The target here is a DUF5678 domain-containing protein from Chloroflexota, a family whose function is still unknown. The site is a mixed surface. Helices present a greasy stripe of leucine, valine, isoleucine and aromatic side chains, interrupted by acidic and basic residues, and a nearby strand edge adds a hydrophobic patch with exposed backbone. A binder must bury the greasy parts without leaving charges or polar groups poorly matched. Every structure and every verdict on binding below is a computer prediction; nothing has been measured.

Target sequence: MMMNRNLVLYEEFVKYLIEQPALAESIPNGATLVFLPEDDPELYAANLELIEQARHDHAQVAAIRVKELVPPTRSRLIEPRLEPLAT

Starting binder sequence: DDDLASFVKKILKIVKEFGDKFPPELRQPKEEFIQAGEKYLENEDTPESEKDFEDFKAAGQRLAKEYRANQGKIKKRYAVIFDFFFNLLEQLQ

Predicted structure:
Amino acid sequence: MMMNRNLVLYEEFVKYLIEQPALAESIPNGATLVFLPEDDPELYAANLELIEQARHDHAQVAAIRVKELVPPTRSRLIEPRLEPLAT
Amino acid sequence: DDDLASFVKKILKIVKEFGDKFPPELRQPKEEFIQAGEKYLENEDTPESEKDFEDFKAAGQRLAKEYRANQGKIKKRYAVIFDFFFNLLEQLQ
């Protein structure tokens, strides 16, 4: 249930980090990833509790705030153009 | 169970998405893990599905153990995504 929703965010983060590895330079070694999706308030609140528990346990957390998770049905075409053909 | 099968499908997709960033020293235990997950998914509607899932979890624990033994060989920039993944595999019960 919430595990699957976090796994969706994690999968997208894996794809992002492989293409943009500079982001990882700010993440402390051994930090646990926790996602804060602004477009999913229920999951956001649940994951804040995970952050508070980790802080209570003195564990390092890398909180990744996500403004939006783009739906998978969006086109993957970049700038398709209609090619003019002879009349 | 649809939730469990969806979980296994996602895990297998993620491990494949690491691509060439996945430690080559772990190739064999990774392939064994993938095969165990695929076996579970092929037989999810059978009486053996519970055992196949336990085998999948056991393969995940073995892969995680090999990861921890080779953790110093992981490029630092990717450590956070691998640590998350293997923490997850270690917590499967």
């Amino acid at each position: 249930m919430m595990m699957n929703r976090n796994l969706v965010l994690y999968e997208e983060f894996v794809k992002y980090l492989i293409e943009q590895p500079a982001l990882a330079e700010s993440i402390p070694n051994g930090a646990t990833l926790v996602f804060l999706p602004e477009d999913d308030p229920e999951l956001y609140a649940a994951n804040l509790e995970l952050i508070e528990q980790a802080r209570h346990d003195h564990a390092q957390v890398a909180a990744i705030r996500v403004k939006e998770l783009v739906p998978p049905t969006r086109s993957r075409l970049i700038e398709p153009r209609l090619e003019p053909l002879a009349t | 169970d649809d939730d469990l099968a969806s979980f296994v499908k996602k895990i297998l997709k993620i491990v494949k998405e690491f691509g060439d960033k996945f430690p080559p020293e772990l190739r064999q235990p990774k392939e064994e893990f993938i095969q165990a997950g695929e076996k579970y998914l092929e037989n999810e509607d059978t009486p053996e599905s519970e055992k196949d899932f336990e085998d999948f979890k056991a393969a995940g624990q073995r892969l995680a153990k090999e990861y921890r033994a080779n953790q110093g060989k992981i490029k630092k920039r990717y450590a956070v995504i691998f640590d998350f993944f293997f923490n997850l595999l270690e917590q499967l019960q």

The starting binder, a 93-residue minibinder, approaches with two helices. Helix 1 sets Phe7, Lys10, Lys13, Ile14, Glu17 and Phe18 along the target's first helices, with Lys10 and Lys13 forming salt bridges to the target's Glu11. Helix 4 brings Arg77, Tyr78, Val80, Ile81, Phe84, Phe85 and Leu88. This design is the first current lead, and each mutant is compared with the lead of its moment.

## Mutant 1

The substitutions are p.Glu17Arg in helix 1, with p.Phe84Tyr and p.Leu88Met in helix 4. Glu17 lies against the target's Glu11, a like charge, and Lys15. Phe84 covers Tyr10 and Leu33, and Leu88 touches Met3.

This trio in the binder is expected to leave affinity for the target about intact, so the lead stays. Arg17 now meets a like charge in Lys15, Tyr84 adds contact with Phe35, and Met88 moves to Leu7. Swapping one charge clash for another may explain why little changes.

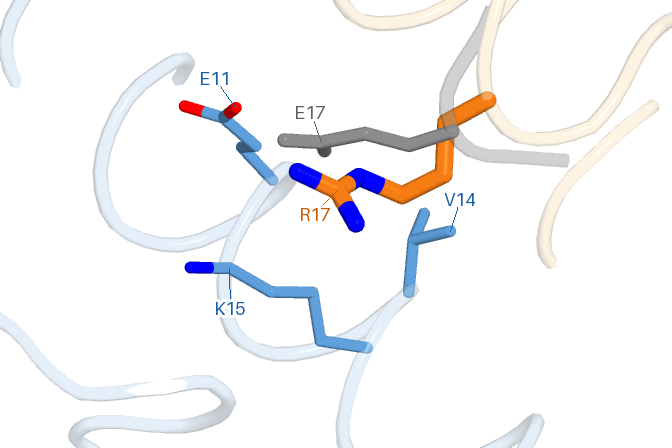
Close-up of p.Glu17Arg, with the old side chain in gray, the new one in orange and the target's Glu11, Val14 and Lys15 in blue. Here and below, any dashes link polar atoms that lie close in one sampled model; the text follows the consensus of the predictions, so the two can differ.

## Mutant 2

Helix 1 takes p.Lys10Arg and p.Phe18Tyr; helix 4 takes p.Arg77Lys and p.Phe84Gln. Lys10 touches the target's Leu7 and pairs with Glu11, Phe18 covers Val14, Arg77 rests on Pro21, and Phe84 spans Tyr10 and Leu33.

Relative to the current lead, this mutant is predicted to bind worse, and it is set aside. Arg10 keeps the salt bridge, Tyr18 adds Ile18, and the Gln84 side chain hydrogen-bonds to the backbone of Leu33. Lys77, however, only grazes its neighbors, and Ile81 loses Phe13. With gains and losses side by side, the contacts don't settle the cause.

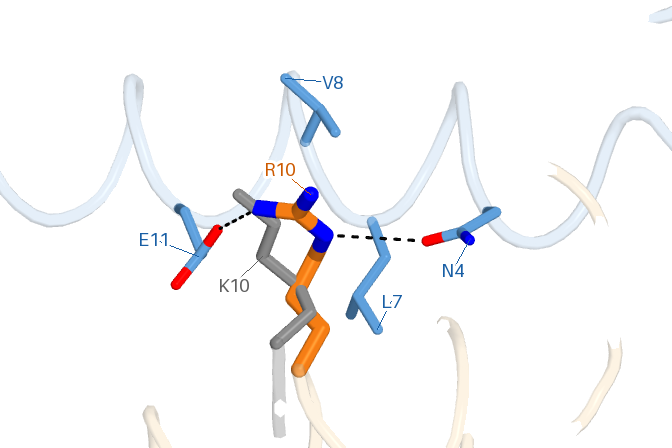
Close-up of p.Lys10Arg near the target's Asn4, Leu7, Val8 and Glu11.

## Mutant 3

The substitutions are p.Lys21Leu in a loop and p.Tyr78Trp, p.Val80Ile and p.Ile81Tyr in helix 4. Lys21 lies on the target's Ile18 and Tyr78 on Pro21. Val80 fills the space by Ile27 and Leu33. Ile81 touches Tyr10, Phe13, Val14 and Leu17, while its backbone hydrogen-bonds to Tyr10.

The mutant vs. the current lead: much weaker, by prediction. The lead is unchanged. The model finds no dependable placement, so no new contacts can be read. One possible reason is bulk, since tyrosine is much larger than the isoleucine it replaces.

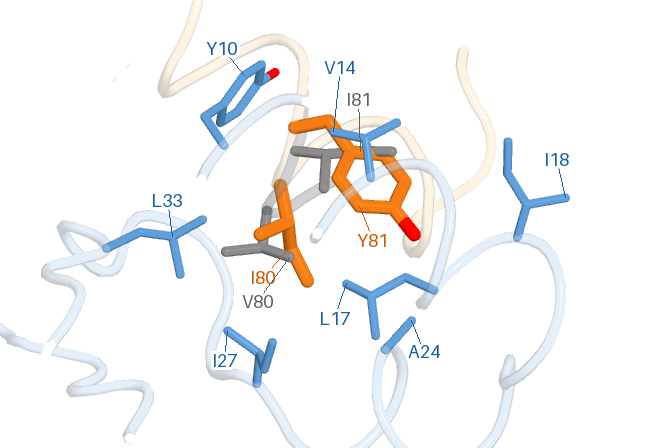
Close-up of p.Ile81Tyr and p.Val80Ile, with the target's Tyr10, Val14, Leu17, Ile18, Ala24, Ile27 and Leu33.

## Mutant 4

Helix 1 receives p.Phe7Leu and p.Phe18Met; helix 4 receives p.Lys76Leu and p.Val80Ala. Phe7 sits on the target's Met3 and Leu7, Phe18 on Val14, and Val80 on Ile27 and Leu33. Lys76 just brushes Asn29.

So here's the deal with this mutant: it is predicted to bind the target much worse, and the lead holds. Leu7 keeps only Met3, Met18 makes slight contact, Leu76 is no closer than the lysine was, and Ala80 loses Leu33. Smaller or non-aromatic side chains probably bury less greasy surface here.

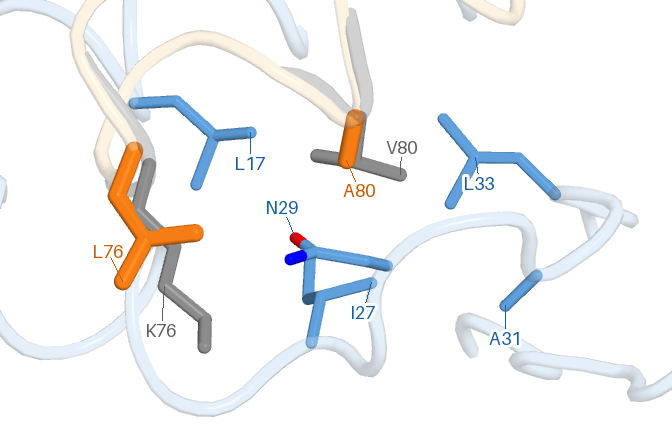
Close-up of p.Val80Ala and p.Lys76Leu beside the target's Leu17, Ile27, Asn29, Ala31 and Leu33.

## Mutant 5

This mutant carries p.Ile11Val in helix 1 with p.Phe85Asp and p.Leu88Met in helix 4. Ile11 has no lasting contact with the target, Phe85 lies against Tyr10, and Leu88 against Met3.

The combination in the binder is expected to lower affinity for the target by a large margin, so it isn't carried forward. The prediction gives no trustworthy pose from which to read contacts. Aspartate puts a negative charge where an aromatic ring had covered Tyr10, a likely mismatch.

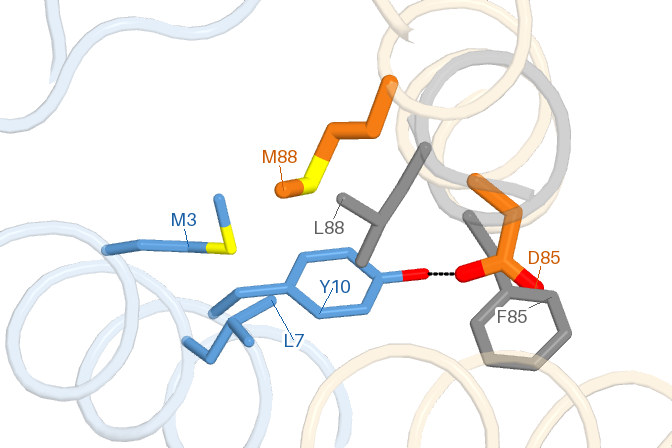
Close-up of p.Leu88Met and p.Phe85Asp near the target's Met3, Leu7 and Tyr10.

## Mutant 6

Here p.Phe18Tyr in helix 1 joins p.Val80Ile and p.Phe84Gln in helix 4. Phe18 covers the target's Val14, Val80 covers Ile27 and Leu33, and Phe84 covers Tyr10 and Leu33.

Relative to the current lead, the mutant is expected to bind worse; the lead remains in place. Tyr18 gains Ile18, Ile80 gains Leu17, and Gln84's side chain hydrogen-bonds to the Leu33 backbone. Meanwhile, the unchanged Lys10 loses its salt bridge to Glu11. That lost charge pairing may outweigh the local gains.

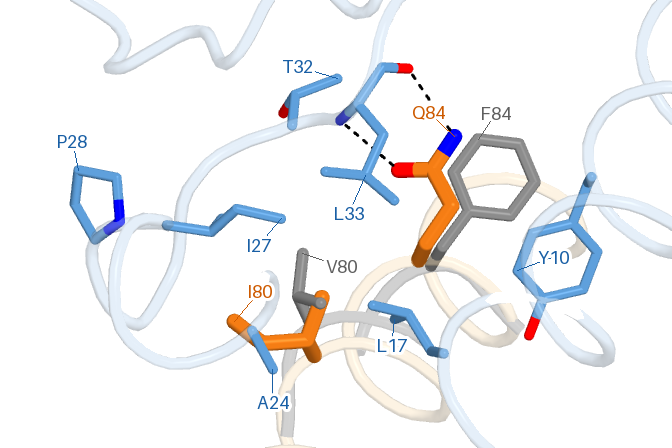
Close-up of p.Val80Ile and p.Phe84Gln, with the target's Tyr10, Leu17, Ala24, Ile27, Pro28, Thr32 and Leu33.

## Mutant 7

The substitutions are p.Lys13Arg and p.Ile14Val in helix 1, and p.Ile81Gln and p.Phe84Tyr in helix 4. Lys13 pairs with the target's Glu11, and Ile14 touches Tyr10 and Glu11. Ile81 fills the greasy space among Tyr10, Phe13, Val14 and Leu17, and Phe84 covers Tyr10 and Leu33.

The mutant vs. the current lead: predicted to be much weaker. The lead doesn't change. No pose is reliable enough to describe. Glutamine's polar end is probably a poor match for the hydrophobic surroundings of position 81.

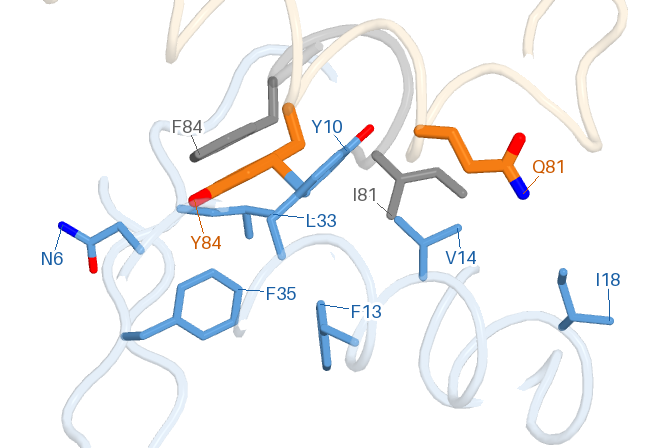
Close-up of p.Ile81Gln and p.Phe84Tyr among the target's Asn6, Tyr10, Phe13, Val14, Ile18, Leu33 and Phe35.

## Mutant 8

Helix 1 takes p.Ser6Phe and p.Lys13Arg, and helix 4 takes p.Ile81Phe. Ser6 lightly brushes the target's Asn4, Lys13 pairs with Glu11, and Ile81 touches Tyr10, Phe13, Val14 and Leu17.

As for this mutant, it is predicted to bind the target much worse, and the lead carries on. Phe6 gains Asn4 and Val8, and Arg13 keeps its salt bridge but comes near the like-charged Lys15. Phe81 retains the backbone hydrogen bond to Tyr10 but loses side-chain contact with Tyr10 and Phe13. The larger ring probably fits less well there than isoleucine.

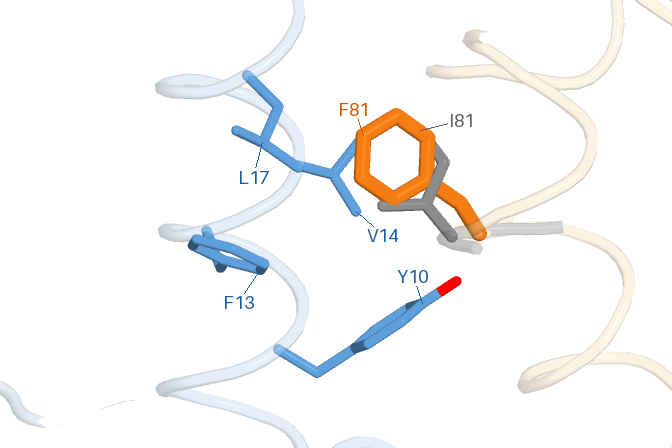
Close-up of p.Ile81Phe against the target's Tyr10, Phe13, Val14 and Leu17.

## Mutant 9

The substitutions are p.Ile11Thr in helix 1 and p.Tyr78Arg, p.Phe84Tyr and p.Phe85Met in helix 4. Ile11 has no settled contact. Tyr78 lies on the target's Pro21, Phe84 on Tyr10 and Leu33, and Phe85 on Tyr10.

Together in the binder, these are expected to lower affinity for the target greatly; the lead is kept. The whole pose shifts. Arg78 loses Pro21, while Tyr84 adds Phe35 and Met85 still reaches Tyr10. Lys13 and Ile14 no longer pack against Glu11. Replacing an aromatic ring with a charged chain probably costs the Pro21 contact.

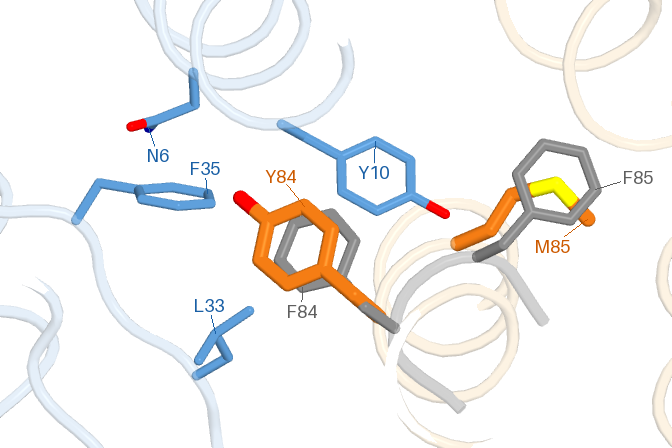
Close-up of p.Phe84Tyr and p.Phe85Met near the target's Asn6, Tyr10, Leu33 and Phe35.

## Mutant 10

This mutant has p.Phe18Lys in helix 1 and p.Lys76Ser, p.Arg77Gln and p.Phe84His in helix 4. Phe18 covers the target's Val14, Lys76 grazes Asn29, Arg77 rests on Pro21, and Phe84 covers Tyr10 and Leu33.

Relative to the current lead, it is predicted to bind much worse and goes no further. The computed placement is too uncertain to yield contacts. Lysine at position 18 puts a charge where a greasy ring met valine, which is a plausible part of the problem.

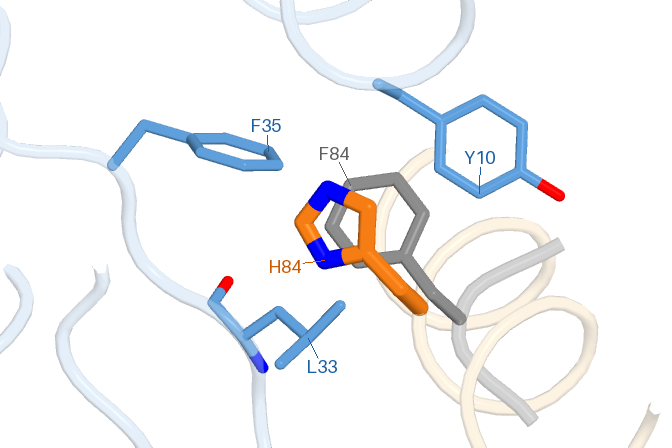
Close-up of p.Phe84His with the target's Tyr10, Leu33 and Phe35.

## Mutant 11

Helix 1 changes by p.Lys13Arg and p.Ile14Thr, helix 4 by p.Lys76Arg and p.Tyr78Ile. Lys13 pairs with the target's Glu11, Ile14 touches Tyr10 and Glu11, Lys76 skims Asn29, and Tyr78 covers Pro21.

The mutant vs. the current lead: much weaker, as modelled. The lead stands. Again, the computed complex is too unsure to interpret. Threonine is smaller and more polar than isoleucine, so it may cover Tyr10 less well.

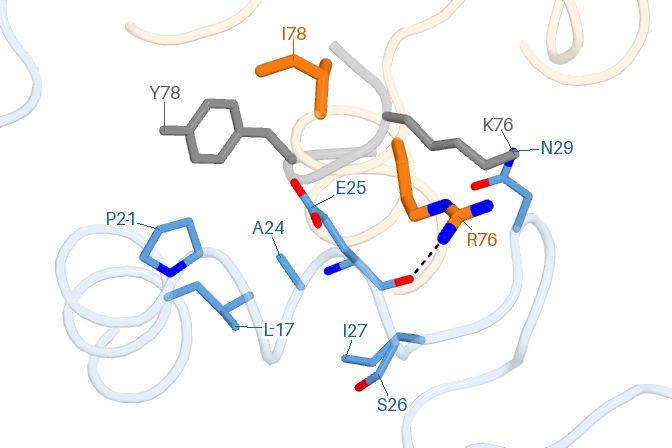
Close-up of p.Lys76Arg and p.Tyr78Ile, with the target's Leu17, Pro21, Ala24, Glu25, Ser26, Ile27 and Asn29.

## Mutant 12

The substitutions are p.Lys10Arg and p.Glu17Lys in helix 1, p.Gly19Ile in the following loop, and p.Val80Ile in helix 4. Lys10 touches the target's Leu7 and pairs with Glu11. Glu17 sits near Glu11 and Lys15, Gly19 has no steady contact, and Val80 covers Ile27 and Leu33.

So what about this mutant? It is predicted to bind the target worse, and the lead stays put. Arg10 keeps its salt bridge and adds a hydrogen bond to Asn4, Lys17 forms a new salt bridge with Glu11, and Ile80 adds Ala31. Ile19 remains without a contact. Lys21 loses Ile18 and Ile81 loses Phe13, but the contacts don't clearly explain the result.

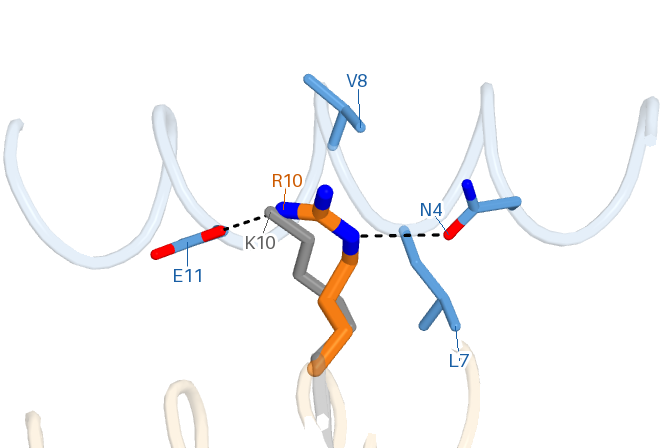
Close-up of p.Lys10Arg with the target's Asn4, Leu7, Val8 and Glu11.

## Mutant 13

Here p.Ile14Val in helix 1 is combined with p.Lys76Ser, p.Ile81Val and p.Phe84Leu in helix 4. Ile14 touches the target's Tyr10 and Glu11, and Lys76 barely reaches Asn29. Ile81 touches Tyr10, Phe13, Val14 and Leu17, and Phe84 covers Tyr10 and Leu33.

This set in the binder is expected to lower affinity for the target by a wide margin, leaving the lead as it was. The model offers no firm pose. All four side chains become smaller, so lost coverage is a reasonable suspicion.

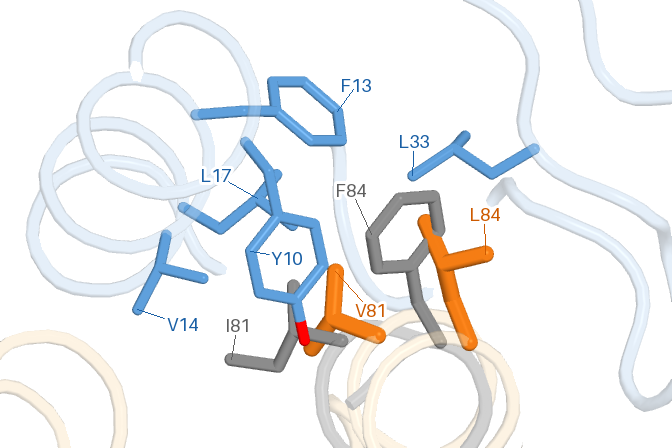
Close-up of p.Ile81Val and p.Phe84Leu beside the target's Tyr10, Phe13, Val14, Leu17 and Leu33.

## Mutant 14

The substitutions are p.Lys10Arg in helix 1, p.Arg27Asp in helix 2, p.Ala69Lys in helix 3 and p.Phe84Gln in helix 4. Lys10 touches the target's Leu7 and pairs with Glu11, while Phe84 covers Tyr10 and Leu33. Arg27 and Ala69 have no steady target contact.

Relative to the current lead, this mutant is predicted to bind better, and it becomes the new lead. Arg10 keeps the salt bridge and adds Val8. Gln84 keeps both neighbors, and its side chain hydrogen-bonds to the Leu33 backbone. Asp27 and Lys69 still touch nothing. The added polar contact may help, but mutants 2 and 6 had it too and fared worse in the predictions, so it can't be the whole story.

## Mutant 15

Built on the new lead, this mutant carries p.Lys16Glu in helix 1, p.Phe22Leu in a loop, and p.Arg77Lys and p.Asp83Ser in helix 4. Only Arg77 has a steady contact, with the target's Pro21.

The mutant vs. the current lead: weaker, by prediction. The lead is retained. Lys77 still touches Pro21, and the other three new residues remain out of contact. The unchanged Tyr78 loses Pro21, but why this happens isn't clear from the contacts.

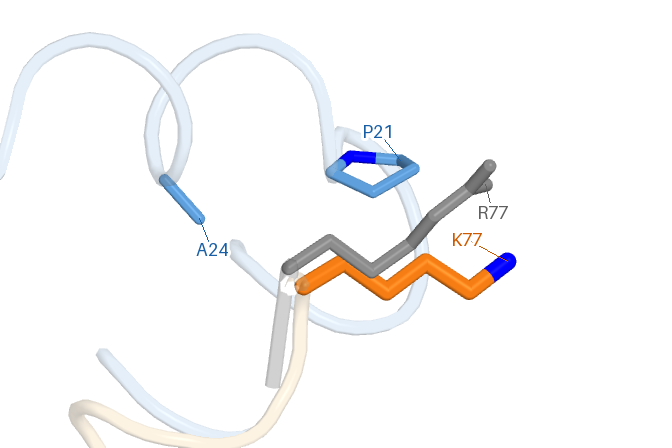
Close-up of p.Arg77Lys with the target's Pro21 and Ala24.

## Mutant 16

The substitutions are p.Phe7Asn in helix 1, p.Gln71Glu in helix 3 and p.Ala79Val in helix 4. Phe7 rests on the target's Leu7. Gln71 and Ala79 have no steady target contact.

So here's the deal with this mutant: it is predicted to bind the target better, and it takes over as lead. Asn7 touches Met3 and Leu7 and forms a hydrogen bond to Asn4. Glu71 and Val79 stay out of contact, while the unchanged Leu88 gains Leu7 and Tyr10. A polar side chain facing the target's polar Asn4 is a plausible benefit, though the three substitutions are not separated.

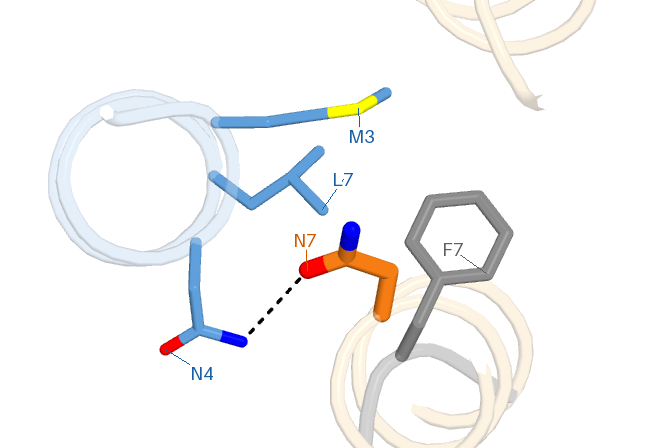
Close-up of p.Phe7Asn with the target's Met3, Asn4 and Leu7.

## Mutant 17

Helix 1 takes p.Asn7Leu and p.Glu17Arg; helix 4 takes p.Arg77Leu and p.Leu88Ala. Asn7 contacts the target's Met3 and Leu7 and hydrogen-bonds to Asn4. Glu17 lies by Glu11 and Lys15, Arg77 touches Pro21 and pairs with Glu25, and Leu88 touches Leu7 and Tyr10.

The combination in the binder is expected to lower affinity for the target severely, so the lead persists. The pose shifts. Leu7 keeps only Met3, Arg17 just grazes Ile18, Leu77 moves to Leu17, and Ala88 touches nothing steadily. Leucine can't replace arginine's salt bridge, a likely contributor.

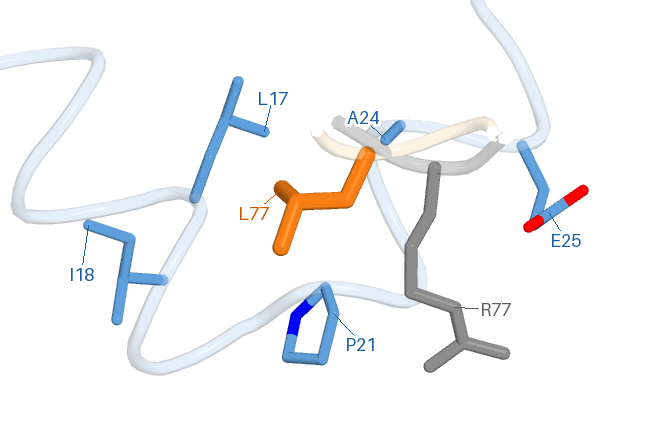
Close-up of p.Arg77Leu among the target's Leu17, Ile18, Pro21, Ala24 and Glu25.

## Mutant 18

The substitutions are p.Asp1Ser and p.Asp3Glu in the N-terminal loop and p.Lys13Asn in helix 1. Asp1 forms a salt bridge with the target's Arg5, Asp3 has no steady contact, and Lys13 pairs with Glu11.

Relative to the current lead, this mutant is expected to bind worse, and the lead is unaltered. Ser1 touches nothing steadily, Glu3 reaches Met1, and Asn13 makes only faint contact with Glu11. Both replacements for the paired residues are uncharged, so the loss of two salt bridges is a plausible reason.

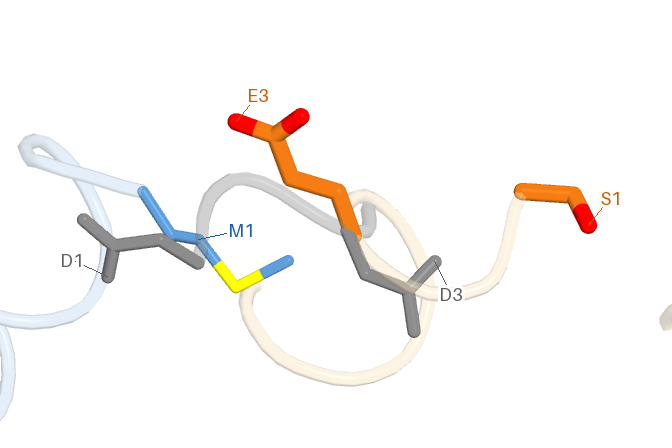
Close-up of p.Asp1Ser and p.Asp3Glu near the target's Met1, with the old binder laid onto the new pose.

## Mutant 19

Helix 4 receives p.Val80Ile and p.Ile81Val, and the C-terminal loop receives p.Leu92Gln. Val80 covers the target's Ile27 and Leu33. Ile81 touches Phe13, Val14 and Leu17, with its backbone hydrogen-bonded to Tyr10. Leu92 touches Met3.

The mutant vs. the current lead: much weaker, according to the model's prediction. The lead is not replaced. Ile80 and Gln92 keep their contacts; Val81 keeps the backbone hydrogen bond and gains Tyr10 but loses Leu17. Elsewhere, Glu17 loses Glu11 and Lys15. Valine's smaller size may account for the Leu17 loss, but these changes seem modest beside so large a predicted drop.

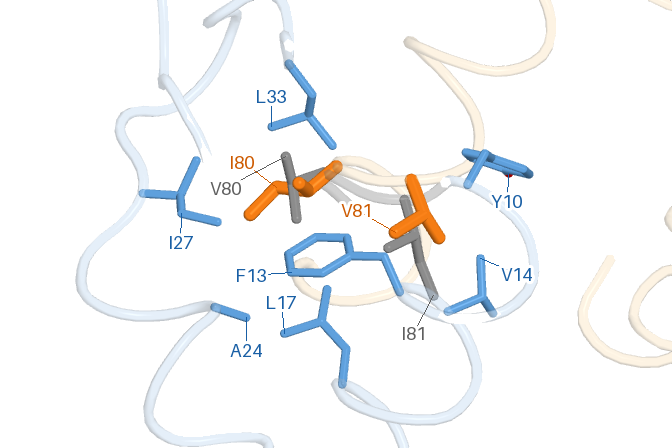
Close-up of p.Ile81Val and p.Val80Ile with the target's Tyr10, Phe13, Val14, Leu17, Ala24, Ile27 and Leu33.

## The resulting design

The best design overall is mutant 16, predicted to bind better than the starting binder. It carries p.Phe7Asn, p.Lys10Arg, p.Arg27Asp, p.Ala69Lys, p.Gln71Glu, p.Ala79Val and p.Phe84Gln.

Best binder sequence: DDDLASNVKRILKIVKEFGDKFPPELDQPKEEFIQAGEKYLENEDTPESEKDFEDFKAAGQRLAKEYRKNEGKIKKRYVVIFDQFFNLLEQLQ

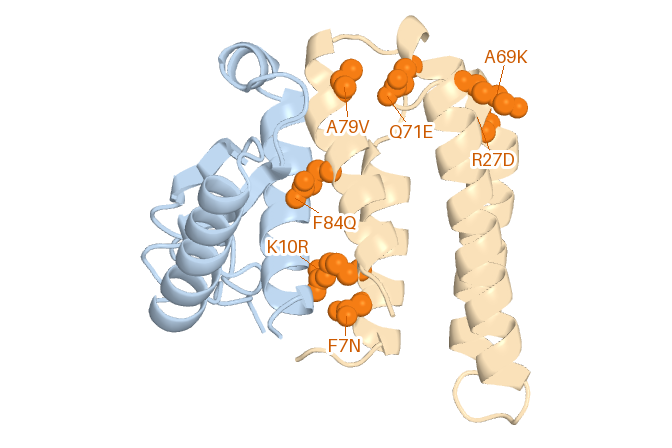
The whole complex, with the target in pale blue, the binder in pale orange and the side chains that differ from the start as orange spheres.

## What this target wants from a binder

No substitution was tried alone, so these lessons describe patterns, not proven causes.

The predictions favor a greasy core on helix 4. Isoleucine at position 81 looks most demanding: tyrosine, glutamine, phenylalanine and valine all appear in mutants with large predicted losses. Keeping Val80, Tyr78 and Phe85 is also favored, since every mutant that changes them is predicted to fare worse. On helix 1, the same holds for Ile14 and Phe18. Leu88 seems best kept; methionine appears once without predicted harm and once in a large loss, as does alanine in another.

Charge matters at the edges. The predictions favor a basic residue at position 10 and lysine at 13, both facing Glu11, along with Asp1 near Arg5 and Arg77 near Pro21 and Glu25. Even arginine at 13 appears only in mutants predicted to be much weaker. Reversing the charge at Glu17 brings no predicted gain, despite the nearby Glu11.

Polar side chains seem useful where they find a partner: asparagine at 7 by Asn4, and glutamine at 84 by the Leu33 backbone. Glutamine's record is mixed, so its setting matters. What to avoid, on these predictions, is putting charge or polarity into the greasy core, trimming its side chains, or assuming that one added contact will make up for losses elsewhere.